The target was the bacterial tRNA threonylcarbamoyladenosine biosynthesis protein TsaE.

Target sequence: MITSAKFSPDEICTDAAATRAHAARHLSLLSPGTILRLHGPLGAGKSEWVRGLAQALGVQGDIPSPTFTLCQPLLGGQLPLEHWDLYRLENARDWDSLGWPDCLITSGLVAVEWPERYPGEWPKNTLDLTLTPQPDGSRILSWR

Starting minibinder sequence: MIRGSVTVYALPPPGAKVTVEVSPENRDVRILDVEIEQRGRILIVRITWASRKERQPFRVEADEERNTVRIIFL

In silico complex, binder last:
């Protein structure tokens, strides 16, 4: 894989603000066309990390996605950002219906929660970030 | 005016009839087209607009009780 998987050592983020700041600090290292796969259990801070990225890009009005949308477009900042949540996708036909992964933007950044739902190959400019909750309420963020 | 577009991908409940609504109160924006396509379980909504703003901010919301996807221009 490319050297971007070694952006920084593992970091401990104690709260939501630290999680958002982690995303903001890494924005300058992300090129247009990058796909970020976000790993971790429910409540690990994946969406909060994406909020930090959107805020660093200058995106206005960051609200939760409606319950039946799969993608929140987060436009208006320095780069387009799409926030996908694949949790509800279970059928092979769903991937064909979406045109996955060809439906993804290439002019900006794509953040994907629950990437393991897709069993096929991902585009080459794909990075992995794992958020591991800790008993004290913090989380460890690890690039791969 | 400057053209913008967005594609919204949704997974509505089985059998749901989904309506697309656009905020009627933004004077900077004129809707040019709304296309709705069902592919299996996936609903694809493509919206094209013209705006006085170069990077028109907007958000997407859904009203689950009415099976409605709303585009709100900010």
């Amino acid at each position: 894989m490319i050297t971007s998987a070694k952006f920084s050592p593992d970091e401990i983020c104690t709260d939501a603000a630290a999680t958002r700041a982690h995303a903001a600090r890494h924005l300058s290292l992300l090129s247009p066309g990058t796909i970020l796969r976000l790993h971790g259990p429910l409540g690990a801070g994946k969406s909060e990390w994406v909020r930090g990225l959107a805020q660093a890009l200058g995106v206005q009005g960051d609200i939760p996605s409606p319950t039946f949308t799969l993608c929140q477009p987060l436009l208006g900042g320095q780069l387009p950002l799409e926030h996908w949540d694949l949790y509800r996708l279970e059928n092979a036909r769903d991937w064909d219906s979406l045109g996955w992964p060809d439906c993804l933007i290439t002019s900006g950044l794509v953040a994907v929660e629950w990437p393991e739902r897709y069993p096929g190959e991902w585009p080459k400019n794909t990075l992995d970030l794992t958020l591991t909750p800790q008993p004290d309420g913090s989380r460890i963020l690890s690039w791969r | 005016m400057i053209r913008g577009s967005v594609t919204v991908y949704a997974l509505p409940p089985p059998g749901a009839k989904v309506t697309v609504e656009v905020s009627p109160e933004n004077r900077d924006v004129r809707i040019l087209d709304v296309e709705i396509e069902q592919r299996g379980r996936i609903l694809i909504v493509r919206i094209t607009w013209a705006s006085r703003k170069e990077r028109q901010p907007f958000r997407v919301e859904a009203d689950e009780e009415r099976n409605t996807v709303r585009i709100i221009f900010l």

Nothing was measured at the bench; all structures and effects on binding were predicted by computation.

With I42Y/I44S/V60Q applied to the starting design, which served as the first reference, predicted binding was greatly reduced. Binder I42 had rested against S97 and L98 in a target helix, I44 had grazed target S97, and V60 had met target P73. The variant could not be placed on the target with confidence, so its contacts were unknown. Exchanging three aliphatic side chains for more polar ones may have harmed either the interface or the binder's own sheet.

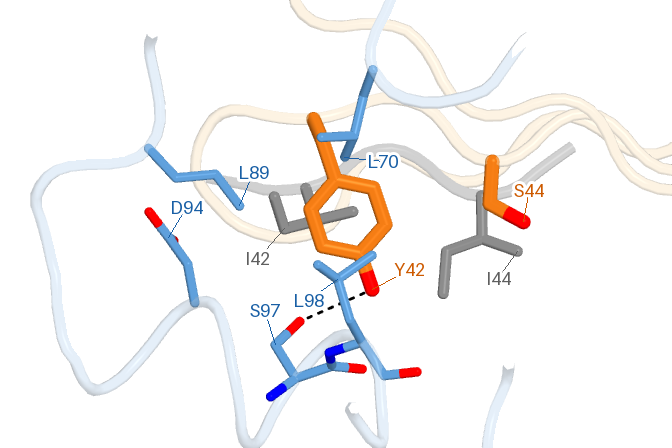
I42Y and I44S, with old side chains in gray, new ones in orange, and target L70, L89, D94, S97 and L98 in blue. Only one of the repeated predictions is pictured each time, with dashes for its possible hydrogen bonds; the text goes by what most predictions agree on, which may be fewer bonds.

The predicted effect of A10L on binding, judged against the reference, was an improvement. In the binder's first strand, alanine had lain against target F68, whereas leucine reached lightly along target F68, T69 and L70. Binder V8, L11 and I42 gained packing with target P73, L89 and L70, respectively, although a few other contacts lapsed. The benefit may therefore have come from a resettling of the interface as much as from the leucine itself. This variant became the reference.

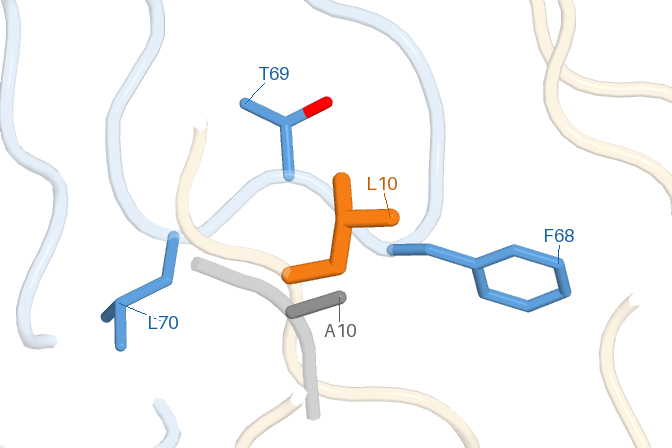
A10L beside target F68, T69 and L70.

With I42K/I44S, the design ranked far below the reference in predicted binding. Binder I42 had sat among target L70, D94 and L98, with I44 at the edge of target S97, and no reliable complex emerged once they were replaced. A lysine might seem a natural partner for the aspartate, but the two leucines probably made this a poor site for a charge. The accompanying I44S could also have been responsible.

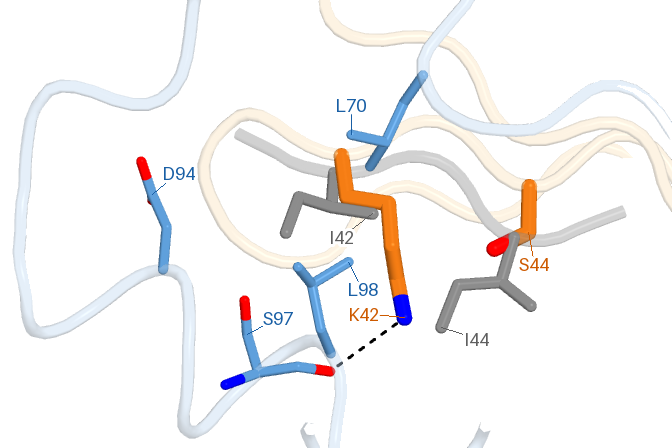
I42K and I44S with target L70, D94, S97 and L98.

With P13I/R55Y/E61S applied, binding was predicted to be reduced. Binder R55 had lain along target loop residues G76 and Q78, while tyrosine found no lasting partner. Binder P13 had packed against target F68, which isoleucine only brushed, and serine lost the faint contact between binder E61 and target P66. Binder W49 also left target L75. Gains elsewhere apparently did not offset this thinning of the loop contacts, and the reference was kept.

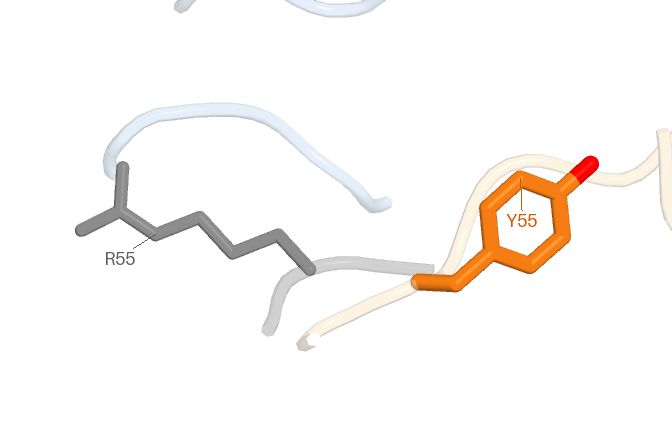
R55Y, with the old binder laid onto the new pose and no target residue near enough to be drawn.

The effect of R39K on computed binding was neutral. The binder's arginine had both packed against target S97 and donated a hydrogen bond to its backbone. Lysine preserved the charge and the packing but not the bond, which suggested that this bond contributed little. The replacement was not carried forward.

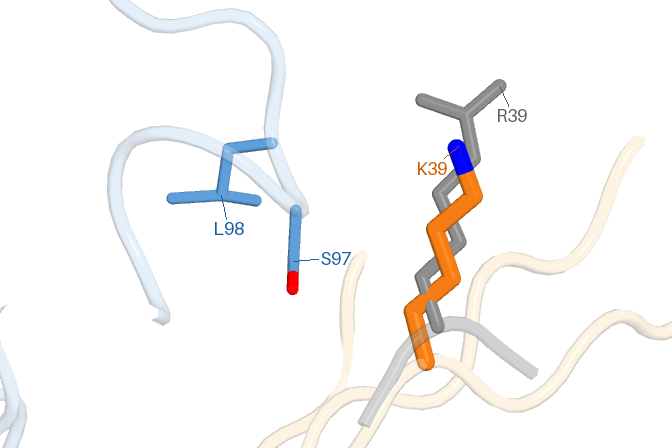
R39K next to target S97 and L98.

With D33S/R41D, the design was predicted to rank alongside the reference as a binder. Binder position 33 made no persistent contact with the target in either form. At position 41, a salt bridge to target D94 gave way to two negative charges in proximity, ordinarily an unfavorable exchange. The contacts did not explain this tolerance, although water can screen charges on a loop. The reference stayed as it was.

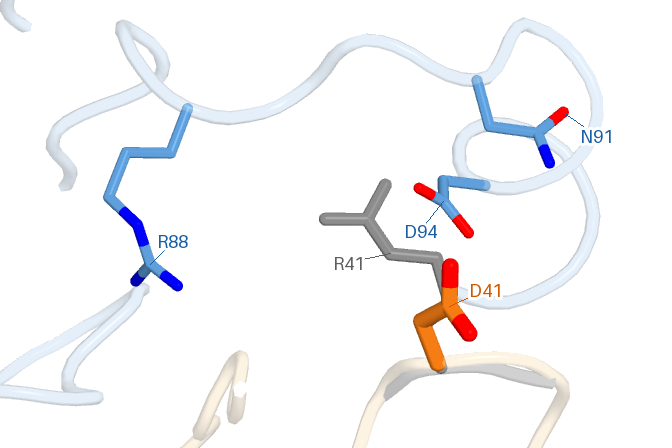
R41D with target R88, N91 and D94.

With L11F/E64L in place, modelled binding was reduced. Phenylalanine at binder position 11 kept the main-chain hydrogen bond to target F68 and extended its packing to target L70 and D94, but the bond from its backbone to target R88 disappeared, as did the salt bridge of binder R41. Leucine at position 64 touched target T67 and F68 but could not reproduce the glutamate's hydrogen bond to T67. Added nonpolar contact seemed a poor trade for these polar interactions, though the step did not separate the two replacements.

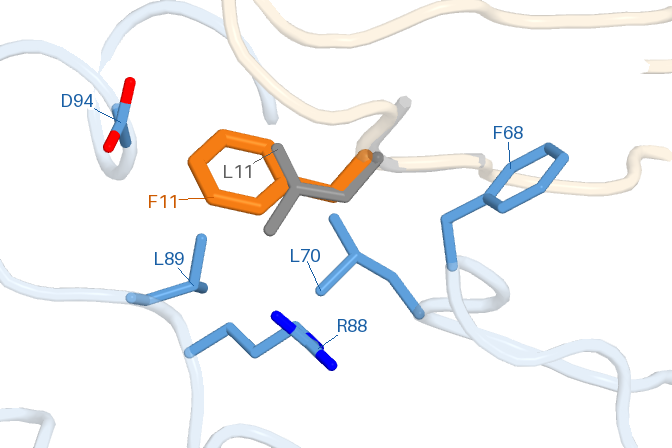
L11F among target F68, L70, R88, L89 and D94.

Judged against the reference, V8W/R59I had a neutral effect on predicted binding. Tryptophan at binder position 8 retained the valine's contact with target P73 and added Q72, while position 59 exchanged a glancing contact with target P64 for packing against target G61. There was evidently room for a large ring, but the extra contact brought no net advantage, and neither replacement was retained.

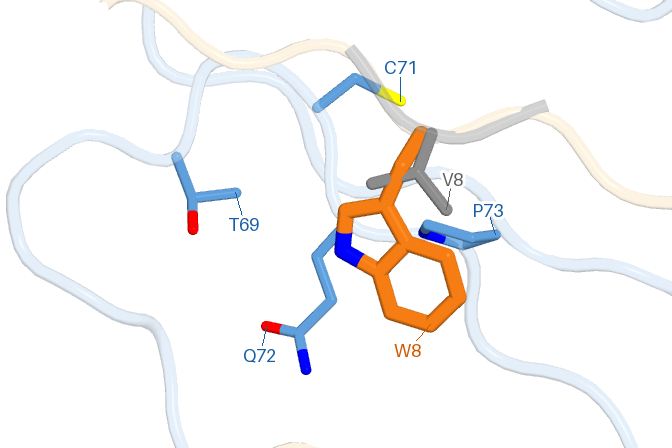
V8W alongside target T69, C71, Q72 and P73.

With I42D/R59M/A62E, the design fell far below the reference in expected binding. Binder I42 had engaged target L70, D94 and L98, A62 had fitted against target T67, and R59 had scarcely reached target P64. The variant's position on the target was too uncertain to interpret. An aspartate at 42 would have faced two leucines and a like charge, a plausible cause, although the larger, charged side chain at 62 may have added to the damage.

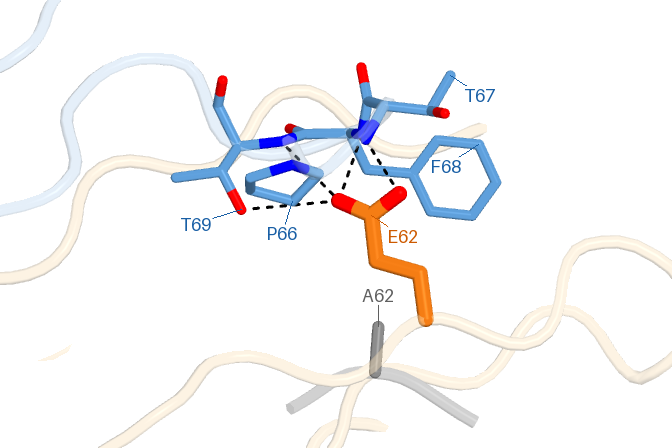
A62E near target P66, T67, F68 and T69.

With L11V/P12M/I42R applied, predicted binding was sharply reduced, and again no dependable arrangement of the complex was found. In the reference, binder L11 had hydrogen-bonded through its backbone to target F68 and R88, with P12 just touching F68. A branched valine and the loss of proline's rigidity could have reshaped that loop. This was also the fourth step in which replacing binder I42 accompanied a severe loss, which pointed to a need for aliphatic packing there without isolating it.

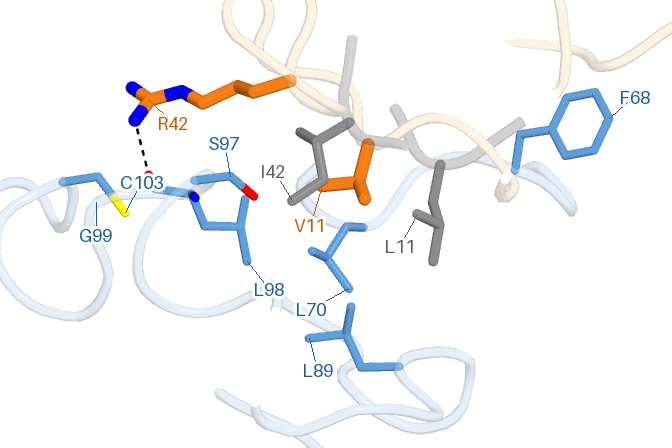
I42R and L11V with target residues including F68, L70, L89, S97 and L98.

The computed effect of W49H/R59M on binding was a reduction. Binder W49 had covered target L75, and the smaller, more polar histidine made no stable contact; binder V6 lost its hold on the same leucine. Methionine at position 59 gave up only a marginal contact with target P64. Uncovering L75 was thus the likelier explanation.

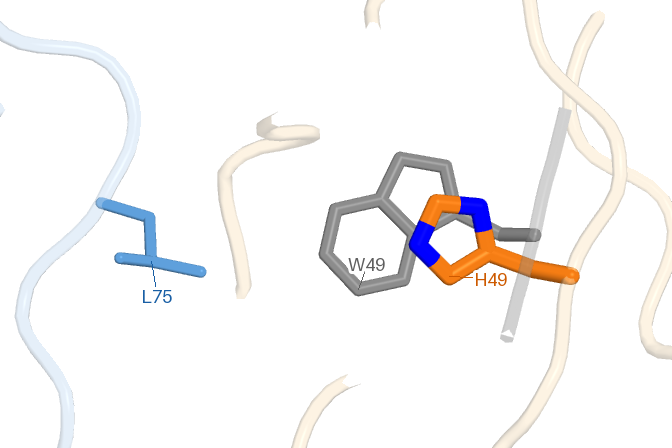
W49H and target L75.

With Y9L/R55L, the design was predicted to rank below the reference. Leucine at binder position 9 maintained the main-chain pairing with target L70 and C71 and still met target W84, but it no longer reached target L98 as tyrosine had. Leucine at 55 only skimmed target G76 and lost Q78. The binder also lost its hydrogen bond to target R88, its salt bridge to D94 and the W49 contact with L75. Both shorter side chains may have loosened the fit.

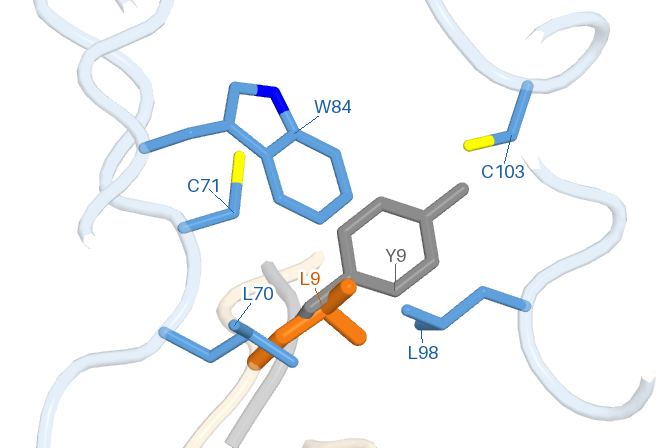
Y9L with target L70, C71, W84, L98 and C103.

With Y9W/G40H/V60I applied, predicted binding was enhanced. Tryptophan at binder position 9 kept the strand pairing and all of the tyrosine's packing partners, and also reached target C103. Where binder G40 had merely grazed target S97, histidine packed against target R93 and formed a hydrogen bond with it. Isoleucine at 60 added target Q72 to the valine's contact with target P66. Each replacement enlarged a local contact, so none could be credited alone, and all three passed into the new reference.

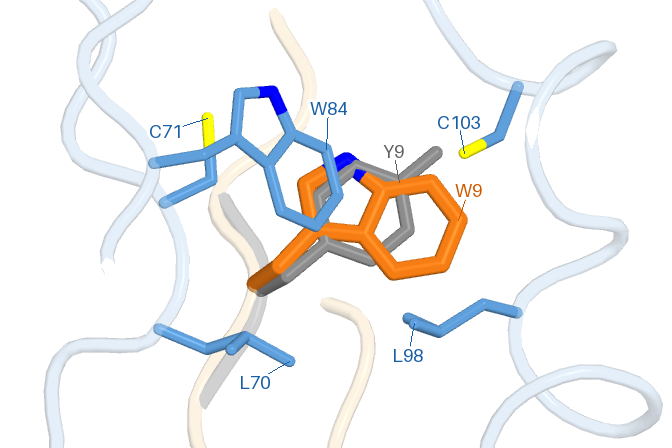
Y9W with target L70, C71, W84, L98 and C103.

The effect of R39Y/I60F/A62Y on modelled binding, judged against this reference, was a large reduction. Tyrosine at binder position 39 remained against target S97. In the binder's fifth strand, phenylalanine at 60 kept target P66 but lost Q72, and tyrosine at 62 lay on target F68 instead of near P66 and T67. Binder E64 lost both its hydrogen bond and its packing with target T67. Two new rings may have been too bulky for this strand to sit properly against the target loop.

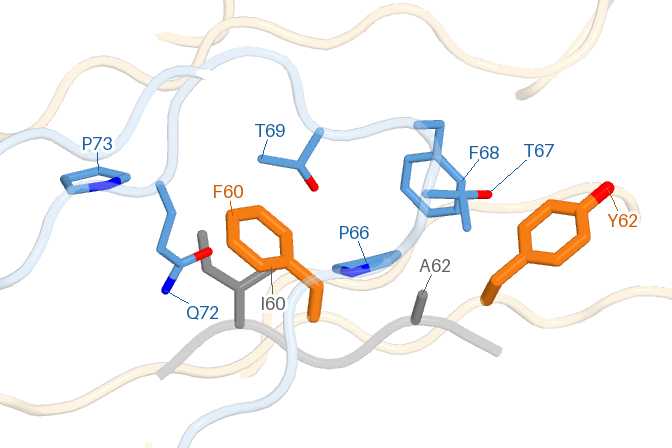
I60F and A62Y facing target P66, T67, F68, T69, Q72 and P73.

With R55L/F58Y, the design ranked below the reference in computed binding. Tyrosine at binder position 58 formed a hydrogen bond to the backbone of target P73 and stayed on L75, but the packing of both residue 58 and binder V8 against that proline was lost. Leucine at 55 met only target G76, where arginine had spanned G76, G77 and Q78. The new bond apparently did not repay the packing surrendered at the two sites.

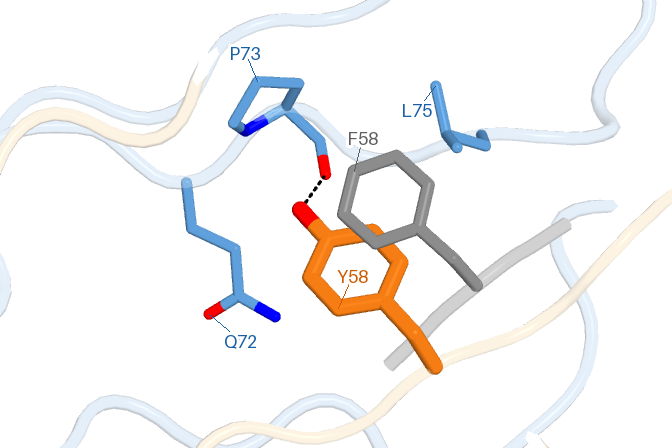
F58Y beside target Q72, P73 and L75.

With Q56M applied, binding was expected to be reduced. Glutamine and methionine at this binder loop position both made only fleeting contact with target L75 and G76, and elsewhere binder I42 lost its packing against target D94. The loss belonged to this single replacement, but the local contacts offered no clear reason for it.

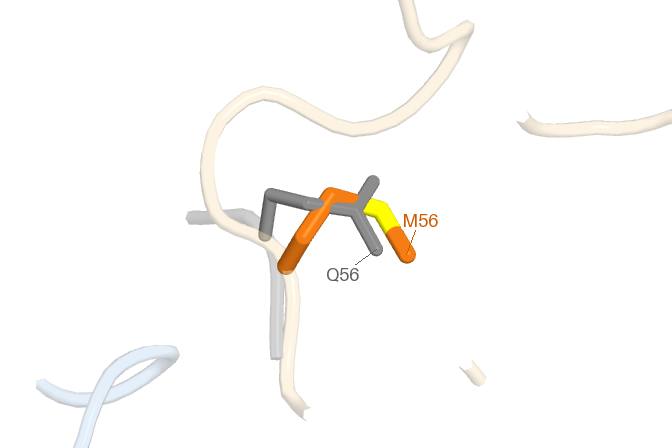
Q56M, with no target residue close enough to be shown.

The predicted effect of R59E/A62I on binding was a reduction. Glutamate at binder position 59 reached target G61, where arginine had lacked a steady partner, and isoleucine at 62 pressed on target F68 and T69 in place of alanine's light contact with P66 and T67. Meanwhile binder W49 left target L75, F58 left target P73, and I60 shifted from target P66 to P73. The new contacts seemed to come at the expense of established ones.

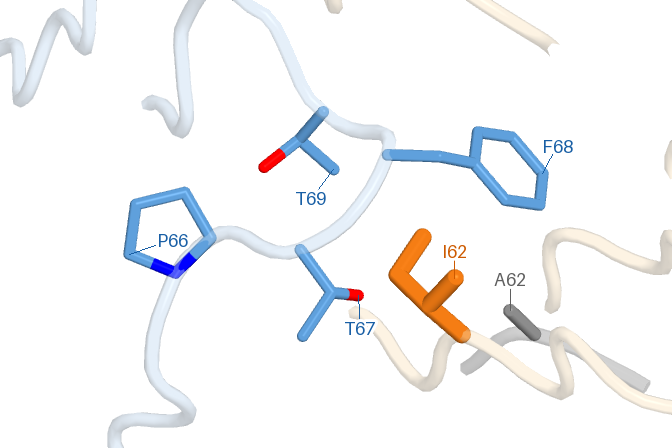
A62I near target P66, T67, F68 and T69.

With W9Y/F58M, the design was predicted to rank above the reference as a binder. Restoring tyrosine at binder position 9 gave up target C103 but preserved the strand pairing and the remaining packing. Methionine at 58 met target P73 and L75, just as phenylalanine had. Binder L10 gained packing with target T69, while I42 lost it with target S97. These small changes did not readily explain the gain, although a flexible methionine may have fitted the nonpolar surface better than a rigid ring. Both replacements were kept.

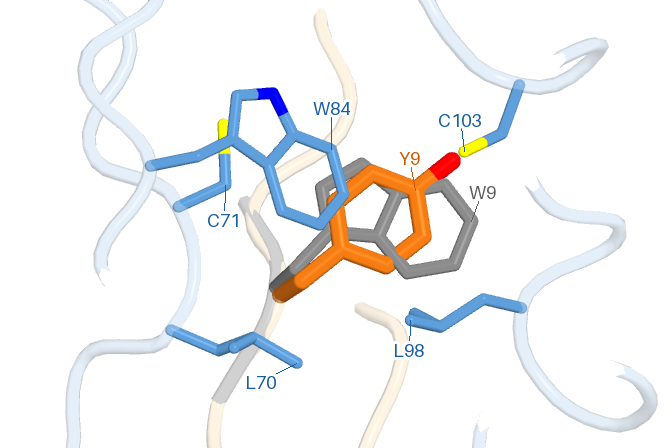
W9Y with target L70, C71, W84, L98 and C103.

That step gave the best design of the series, which differed from the start by A10L/G40H/F58M/V60I. It ranked far above the start in predicted binding, and its interface was modelled with confidence.

Final sequence: MIRGSVTVYLLPPPGAKVTVEVSPENRDVRILDVEIEQRHRILIVRITWASRKERQPMRIEADEERNTVRIIFL

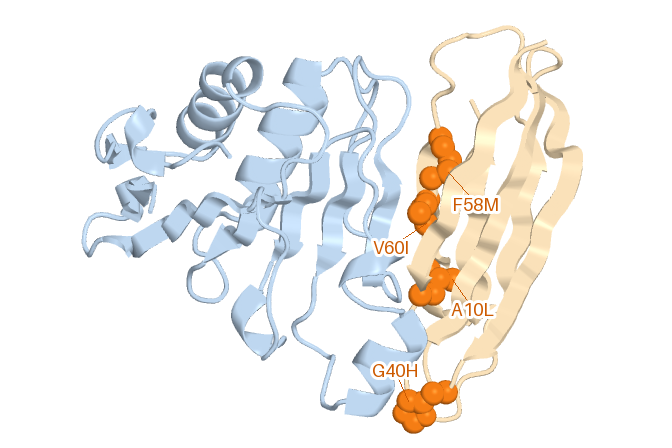
The whole final complex, with the target in pale blue, the binder in pale orange and the side chains that differ from the start as orange spheres.

The predictions favored a binder whose first strand and following loop paired with the target's main chain, binder residue 9 with target L70 and C71, and residue 11 with target F68. At binder position 9 they favored an aromatic side chain, tyrosine or tryptophan, long enough to reach both target W84 and L98. Leucine was preferred to alanine at 10, the only gain traced to a single replacement, and leucine also persisted at 11. Binder I42, set against target L70 and L98, appeared central, although it was never varied alone.

Around target P73 and L75, the favored designs offered nonpolar surface from binder V6, V8, W49 and M58, with R55 lying along target G76 and Q78. Toward target P66 and T67, they carried an aliphatic residue at binder position 60, a small alanine at 62 and a hydrogen-bonding glutamate at 64. Binder H40 added contact with target R93, whereas the hydrogen bond of binder R39 and the salt bridge of R41 seemed dispensable.

The predictions disfavored methionine at binder position 56 and, on the less direct evidence of combined replacements, charged residues or tyrosine at 42, serine at 44, larger side chains at 62, and the loss of binder L11, W49, R55 or E64. Extra bulk or a new hydrogen bond was generally not predicted to help when it displaced packing on target P73 and L75 or the hydrogen bond to target T67.